# Designing a nanobody against a bacterial response regulator

The target is a response regulator from the Bacteroidota/Chlorobiota group, or possibly one domain of it: MSKAKILIVEDDNMLCTVFEMFLEELGYEHCGTVASGEDALTHLENKQPNLILMDIHLKGKIDGIETAKLILEKYNIPIIYISGDSDVNTAIRAVLKNTYGFMTKPVYKDSLELNIEFALHKHNLINN

The starting binder is a 114-residue nanobody: QVQLVESGGGLVQAGGSLRLSCAASGSLTNIYMMGWYRQAPGKQRELVAVIDSDGYAWYADSVKGRFTLSRDNAKNTVYLQMNSLKPEDTAVYYCNVSDQGEYWGQGTQVTVSS

Folding the sequences together gives this model.
């Protein structure tokens, strides 16, 4: 039985490779990897994941916080935010409702699994 | 600079109750998830329960319905109410924060006699 479908929004190629390897090892379905908020929005028009891993600091016109706001206006998909700095998490909580997770780099495989499973659990509790 | 201080362990008869608490202090004030693990002698550490800052919780099947996790965000403190305790609940219980690195308490012993 396949696990959840995960979209990765991350512009660091090395980190993308690490996350993709973790998802494969944990048995999650890789829904896609995009390097910008603009590409994430385009991806969602075609394929919807069960969960999004979102780097806050994205290159391009919109950052991860603005990207998340736009996504959540249209979709009911849990987002786990990934940052290099835990202080950013307070700013996100002030602006976004119904957050599903925050992880500070570096991200470890077992911690990623816990955070994904908890986010999916929480999303199910809220919507059922 | 983060310290996790556990309390509330002890010796109790089967069927009894204990309430564990864990207070986080230091520079880490934006904790998203706090939880409890336990480790029995000769066994691996296992996740017991975890709660987020919004009050949503997950419980291992072995404790579901018997244990309740709650949280006071103002105090950065999590509480584990353990009811209907069984001898197999005997373990060292560790408080954990894992969303901003890994932080562990020193552990508190829970011993359930038959």
């Amino acid at each position: 039985m396949s696990k959840a479908k995960i979209l990765i929004v991350e512009d660091d190629n090395m980190l993308c490779t690490v996350f993709e390897m973790f998802l494969e090892e944990l048995g999650y379905e890789h829904c896609g990897t995009v390097a910008s908020g603009e590409d994430a929005l385009t991806h969602l028009e075609n394929k919807q994941p069960n969960l999004i891993l979102m780097d806050i600091h994205l290159k391009g016109k919109i950052d991860g916080i603005e990207t998340a706001k736009l996504i959540l206006e249209k979709y009911n998909i849990p987002i786990i935010y990934i940052s290099g700095d835990s202080d950013v998490n307070t700013a996100i909580r002030a602006v976004l409702k119904n957050t599903y997770g925050f992880m500070t780099k570096p991200v470890y495989k077992d911690s990623l699994e816990l955070n994904i499973e908890f986010a999916l659990h929480k999303h199910n509790l809220i919507n059922n | 600079q983060v310290q996790l201080v556990e309390s509330g362990g002890g010796l109790v008869q089967a069927g009894g109750s204990l309430r564990l608490s864990c207070a986080a202090s230091g520079s880490l004030t934006n904790i998203y998830m706090m939880g409890w693990y336990r480790q029995a002698p000769g066994k691996q550490r296992e996740l017991v329960a975890v709660i987020d800052s919004d009050g949503y919780a997950w419980y291992a099947d072995s404790v579901k319905g018997r244990f309740t996790l709650s949280r006071d965000n103002a105090k950065n403190t999590v509480y584990l109410q353990m009811n209907s305790l069984k001898p197999e609940d005997t373990a060292v219980y560790y408080c954990n924060v894992s969303d901003q690195g890994e932080y562990w308490g020193q552990g508190t012993q829970v011993t359930v006699s038959s």

Numbering is sequential along each chain and follows no antibody scheme. The structures and binding changes described here are computed predictions, not observations.

The site joins a helix face to a nearby strand. On the helix, target Leu114 and Phe118 form a hydrophobic patch, with His121, Lys122, Leu125 and Ile126 further along. The binder covers this face with its CDR2 loop and Met33 of CDR1. On the strand, CDR1 touches target Phe102, and binder Asp99 in CDR3 makes a backbone-to-backbone hydrogen bond with target Thr104.

Each step makes a change to the running best, initially the starting binder, and is judged against it.

## Step 1: I31K

I31K, in CDR1, is predicted to destabilize the complex severely. Binder Ile31 has no lasting contact with the target, yet the lysine variant cannot be placed reliably, so lost contacts do not explain the result. Isoleucine may support the loop's shape, and it stays.

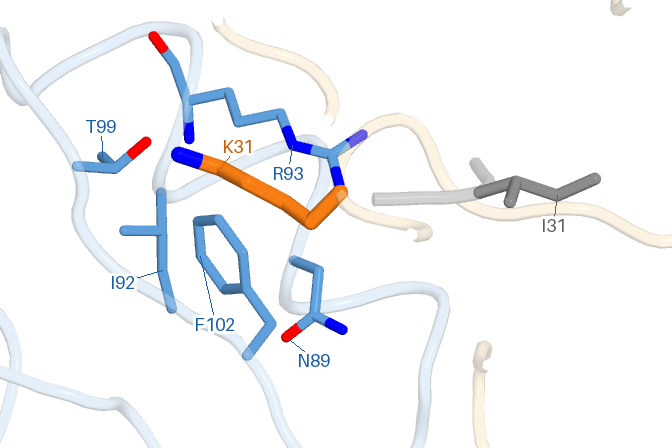
I31K laid onto the earlier pose, with the old side chain gray, the new one orange, and target residues including Asn89, Arg93 and Phe102 blue. In every panel, a dashed line is a polar contact in that particular model; the text follows the consensus of the predictions, so the two can differ.

## Step 2: Y32E

With Y32E, in CDR1, predicted binding goes up. The tyrosine lies against target Tyr100, Gly101 and Phe102 and hydrogen-bonds to the Tyr100 backbone. Glutamate still touches Phe102, but forms a hydrogen bond with target Asn89 and a salt bridge with target Arg93, polar pairings that probably drive the gain.

Elsewhere, binder Asn30 and Ser53 gain hydrogen bonds to target Ser86 and Arg93 respectively, while binder Asp52 loses its packing against target Lys122. Y32E joins the running best.

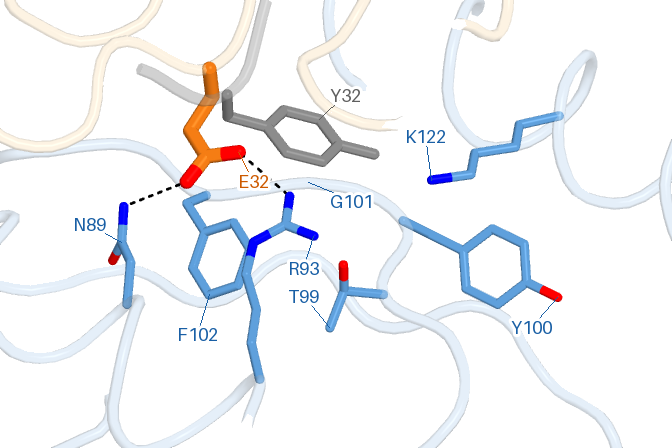
Y32E among target Asn89, Arg93, Tyr100 and Phe102.

## Step 3: E32L

For E32L, the computed call is far worse. Leucine retains the contact with target Phe102 but has no polar group to offer Asn89 or Arg93. Binder Asn30 also lets go of target Ser86, and binder Asp99 loses its bond to target Thr104. Hydrophobic contact alone seems insufficient here, and Glu32 is kept.

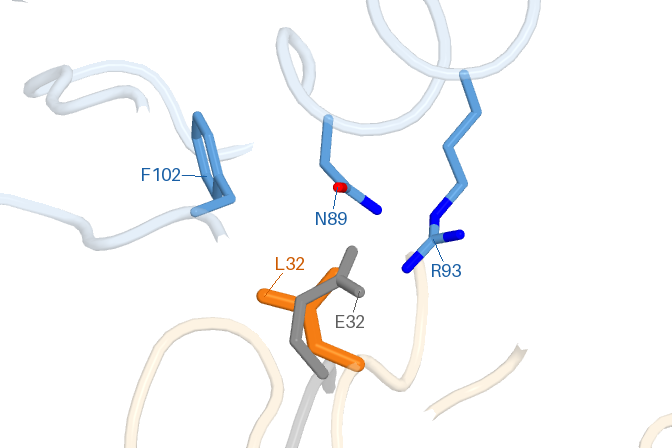
E32L beside target Asn89, Arg93 and Phe102.

## Step 4: M33I

M33I, in CDR1, is expected to weaken binding greatly. Methionine rests on target Leu114 and Phe118, whereas isoleucine yields no dependable binding arrangement. Both are hydrophobic, which points to shape: a flexible, unbranched chain may fit where a branched one cannot. Met33 remains.

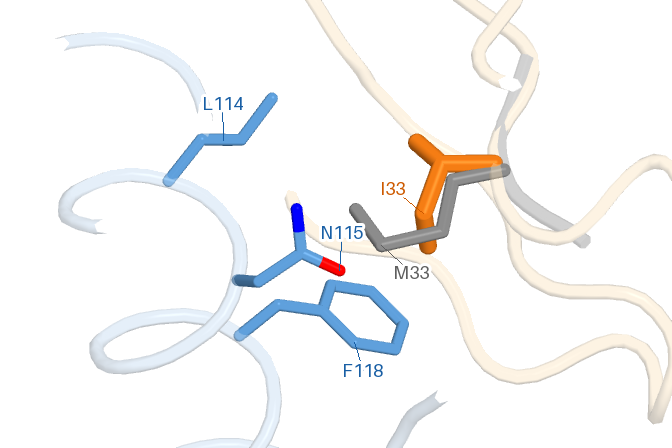
M33I laid onto the earlier pose, with target Leu114, Asn115 and Phe118.

## Step 5: E102L

With E102L, in CDR3, the modelled binder appears to hold the target less tightly. Binder Glu102 hydrogen-bonds to target Ser111, which leucine only grazes. The backbone bond from binder Asp99 to target Thr104 disappears too, suggesting that the glutamate helps position CDR3. The change is dropped.

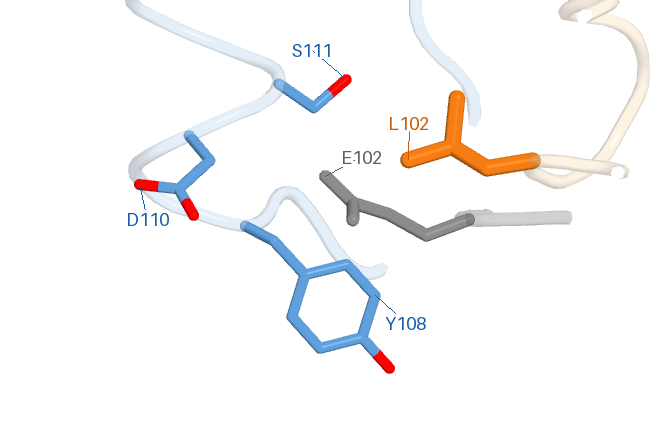
E102L near target Tyr108, Asp110 and Ser111.

## Step 6: V50A

The predicted outcome of V50A, in CDR2, is a much less stable complex. Valine sits against target Phe118, while the smaller alanine meets target Leu114 instead. Binder Arg45 gains a salt bridge to target Asp110 and binder Leu47 reaches Leu114, but CDR1 loses hydrogen bonds to target Ser86 and Asn89. The binder seems to shift, and its new contacts do not repay the losses. Val50 stays.

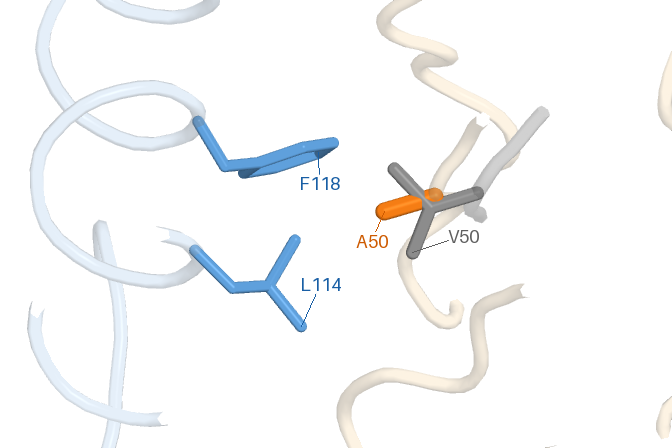
V50A with target Leu114 and Phe118.

## Step 7: W58I

Computed binding goes down sharply with W58I, in CDR2. Tryptophan lies against target Phe118 and His121, and with isoleucine no convincing complex emerges. A smaller aliphatic side chain probably cannot span both target rings as the broad indole does. Trp58 is retained.

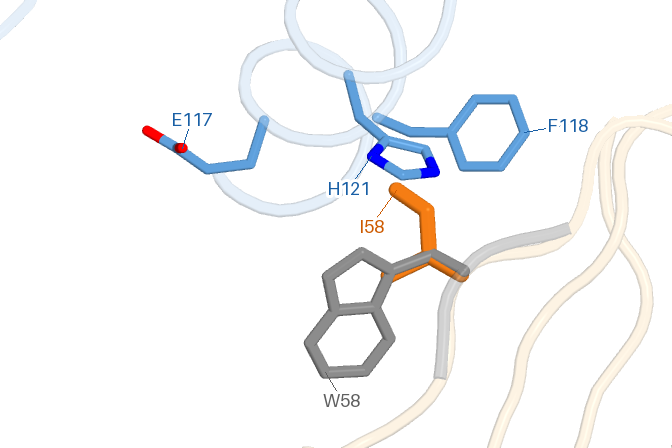
W58I laid onto the earlier pose, beside target Glu117, Phe118 and His121.

## Step 8: S98D

The prediction for S98D, in CDR3, is far worse. Binder Ser98 hydrogen-bonds through its backbone to target Ser111, and the aspartate variant has no trustworthy placement. Aspartate has the same backbone, so its extra bulk or charge is the likely problem. Ser98 stays.

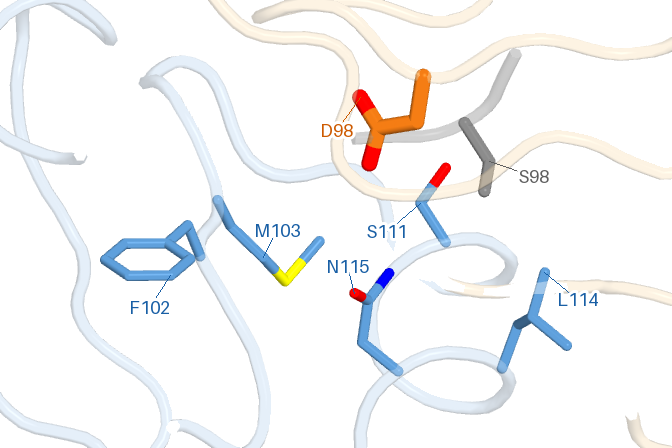
S98D laid onto the earlier pose, near target Met103, Ser111 and Asn115.

## Step 9: D52G

D52G, in CDR2, is expected to weaken binding. Aspartate touches target Phe118 and forms a salt bridge with target Lys122. Glycine, lacking a side chain, only brushes Phe118, and the binder sits differently on the target. Asp52 plausibly helps set the orientation, and it is kept.

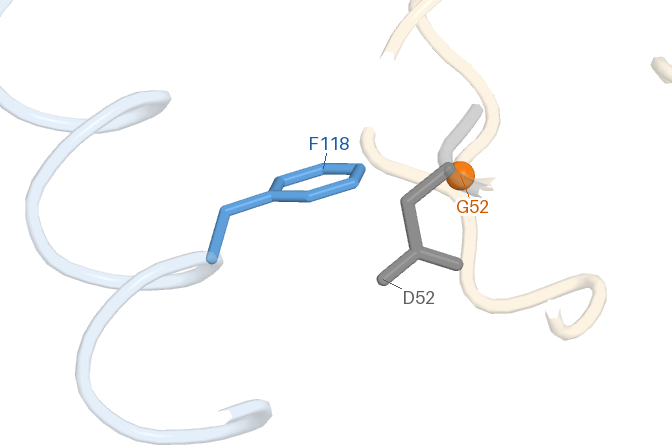
D52G near target Phe118, with the old binder laid onto the new pose.

## Step 10: N30D

With N30D, in CDR1, the binder is predicted to bind less tightly. Asparagine nestles against target Ser86 and Asn89 and hydrogen-bonds to the Ser86 backbone and to Thr90. Aspartate merely skims target Ser86, Asp87 and Asn89, and binder Glu32 loses its bond to Asn89. Likely causes are the loss of the amide's hydrogen-bond donor and repulsion from Asp87. Asn30 remains.

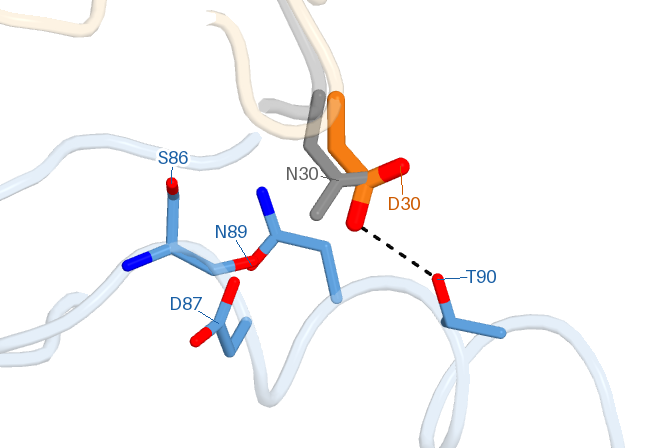
N30D with target Ser86, Asp87, Asn89 and Thr90.

## Step 11: Y56D

Y56D, in CDR2, strongly destabilizes the modelled complex. Tyrosine covers target Lys122, Leu125 and Ile126, whereas aspartate leaves the binder's position uncertain. Despite the lysine's charge, this largely nonpolar surface seems to suit a ring better than a short acid. The change is discarded.

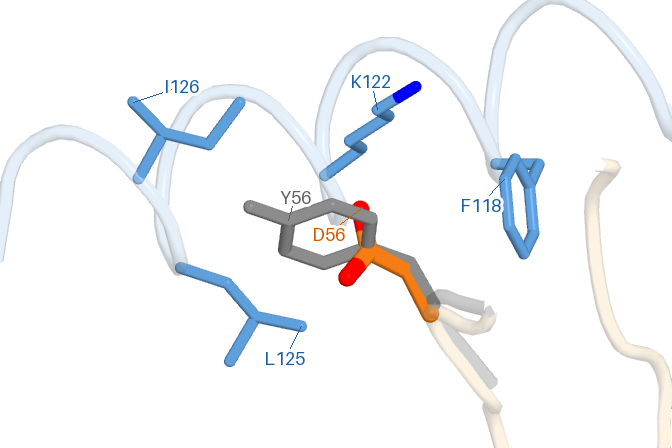
Y56D laid onto the earlier pose, with target Lys122, Leu125 and Ile126.

## Step 12: D52E

Predicted binding falls steeply with D52E, in CDR2. Aspartate contacts target Phe118 and pairs with target Lys122. Glutamate preserves the charge, yet gives no reliable bound arrangement. Together with the glycine result, this suggests that the position needs an acid of a particular length. Asp52 stays.

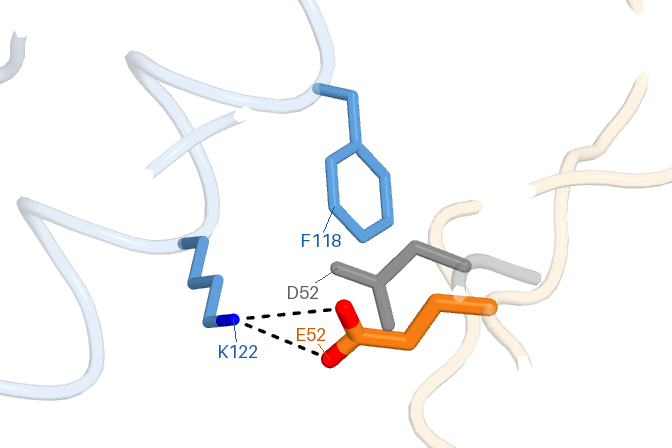
D52E beside target Phe118 and Lys122.

## Step 13: T29V

For T29V, in CDR1, the computed call is better. Valine replaces threonine's hydroxyl with a methyl, keeping the backbone hydrogen bond to target Ser86 and giving up contact with target Asp87. New packing appears elsewhere, as binder Met33, Ser98 and Gln100 meet target Asn115, Ser111 and Thr104 respectively. The local contacts do not explain the gain, which may reflect a subtle reseating of the binder. T29V joins Y32E in the running best.

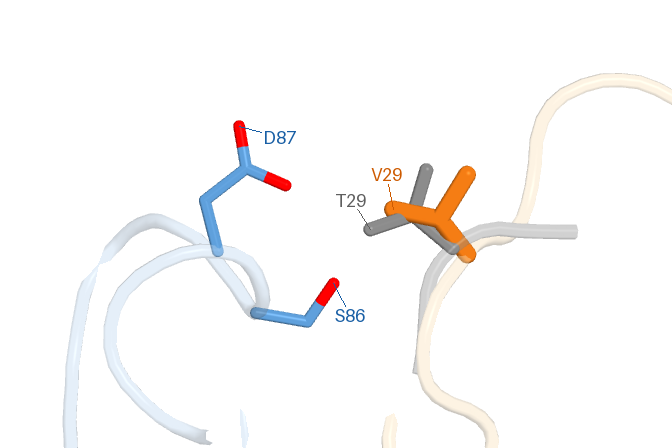
T29V with target Ser86 and Asp87.

## Step 14: Q100S

Q100S, in CDR3, is expected to weaken binding greatly. Glutamine leans on target Thr104, while the shorter serine makes no persistent contact. Binder Val29 and Asp99 lose their backbone bonds to the target, and binder Ser98 loses its packing against target Ser111. Glutamine's reach may steady the wider interface, and Gln100 is kept.

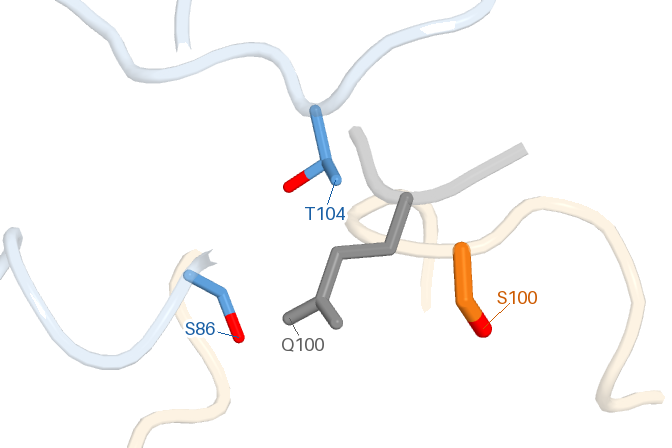
Q100S with target Ser86 and Thr104.

## Step 15: S98W

With S98W, in CDR3, the modelled binder appears to bind far less tightly. Serine fits against target Ser111, but the tryptophan variant cannot be positioned with confidence. Since both an acid and a large aromatic fare badly here, limited room is a plausible shared cause. Ser98 remains.

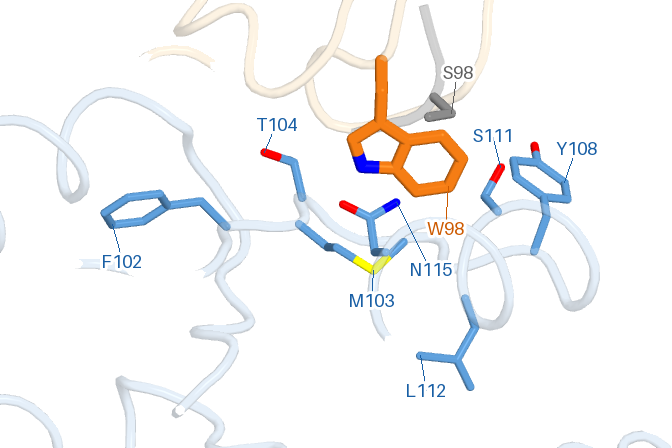
S98W laid onto the earlier pose, among target Met103, Tyr108, Ser111 and Asn115.

## The resulting design

The overall best carries T29V and Y32E: QVQLVESGGGLVQAGGSLRLSCAASGSLVNIEMMGWYRQAPGKQRELVAVIDSDGYAWYADSVKGRFTLSRDNAKNTVYLQMNSLKPEDTAVYYCNVSDQGEYWGQGTQVTVSS

It is predicted to bind far better than the starting nanobody, and its interface is modelled with confidence.

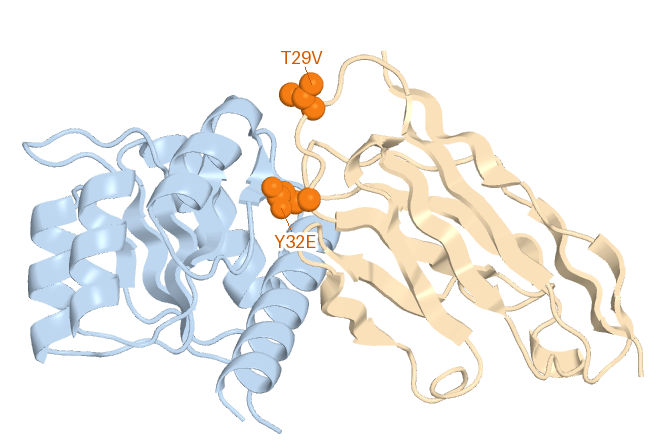
The whole final complex, with the target pale blue, the binder pale orange, and the side chains changed by T29V and Y32E as orange spheres.

## What this target wants from a binder

On the target helix around Phe118, the predictions favor closely fitted hydrophobic and aromatic side chains: the binder's flexible Met33, its Val50, and the rings of Tyr56 and Trp58. Binder acids answer the target's positive charges, with Glu32 pairing with Arg93, Asp52 with Lys122, and Asp54, which is never varied, with both.

Near target Ser86, the predictions favor valine at binder position 29 and a neutral amide at 30, with isoleucine kept at 31. In CDR3 they favor a small Ser98, a Gln100 long enough to reach target Thr104, and a Glu102 that hydrogen-bonds to target Ser111. The backbone bond from binder Asp99 to target Thr104 looks worth preserving, as several poorer variants lose it.

The predictions argue against replacing the binder's paired acids with nonpolar residues, shrinking its hydrophobic contacts, enlarging position 98, or adding the charges tried at 30, 31 and 56. Even conservative changes such as M33I and D52E are predicted to be costly, so a side chain's length and shape deserve as much attention as its chemical class.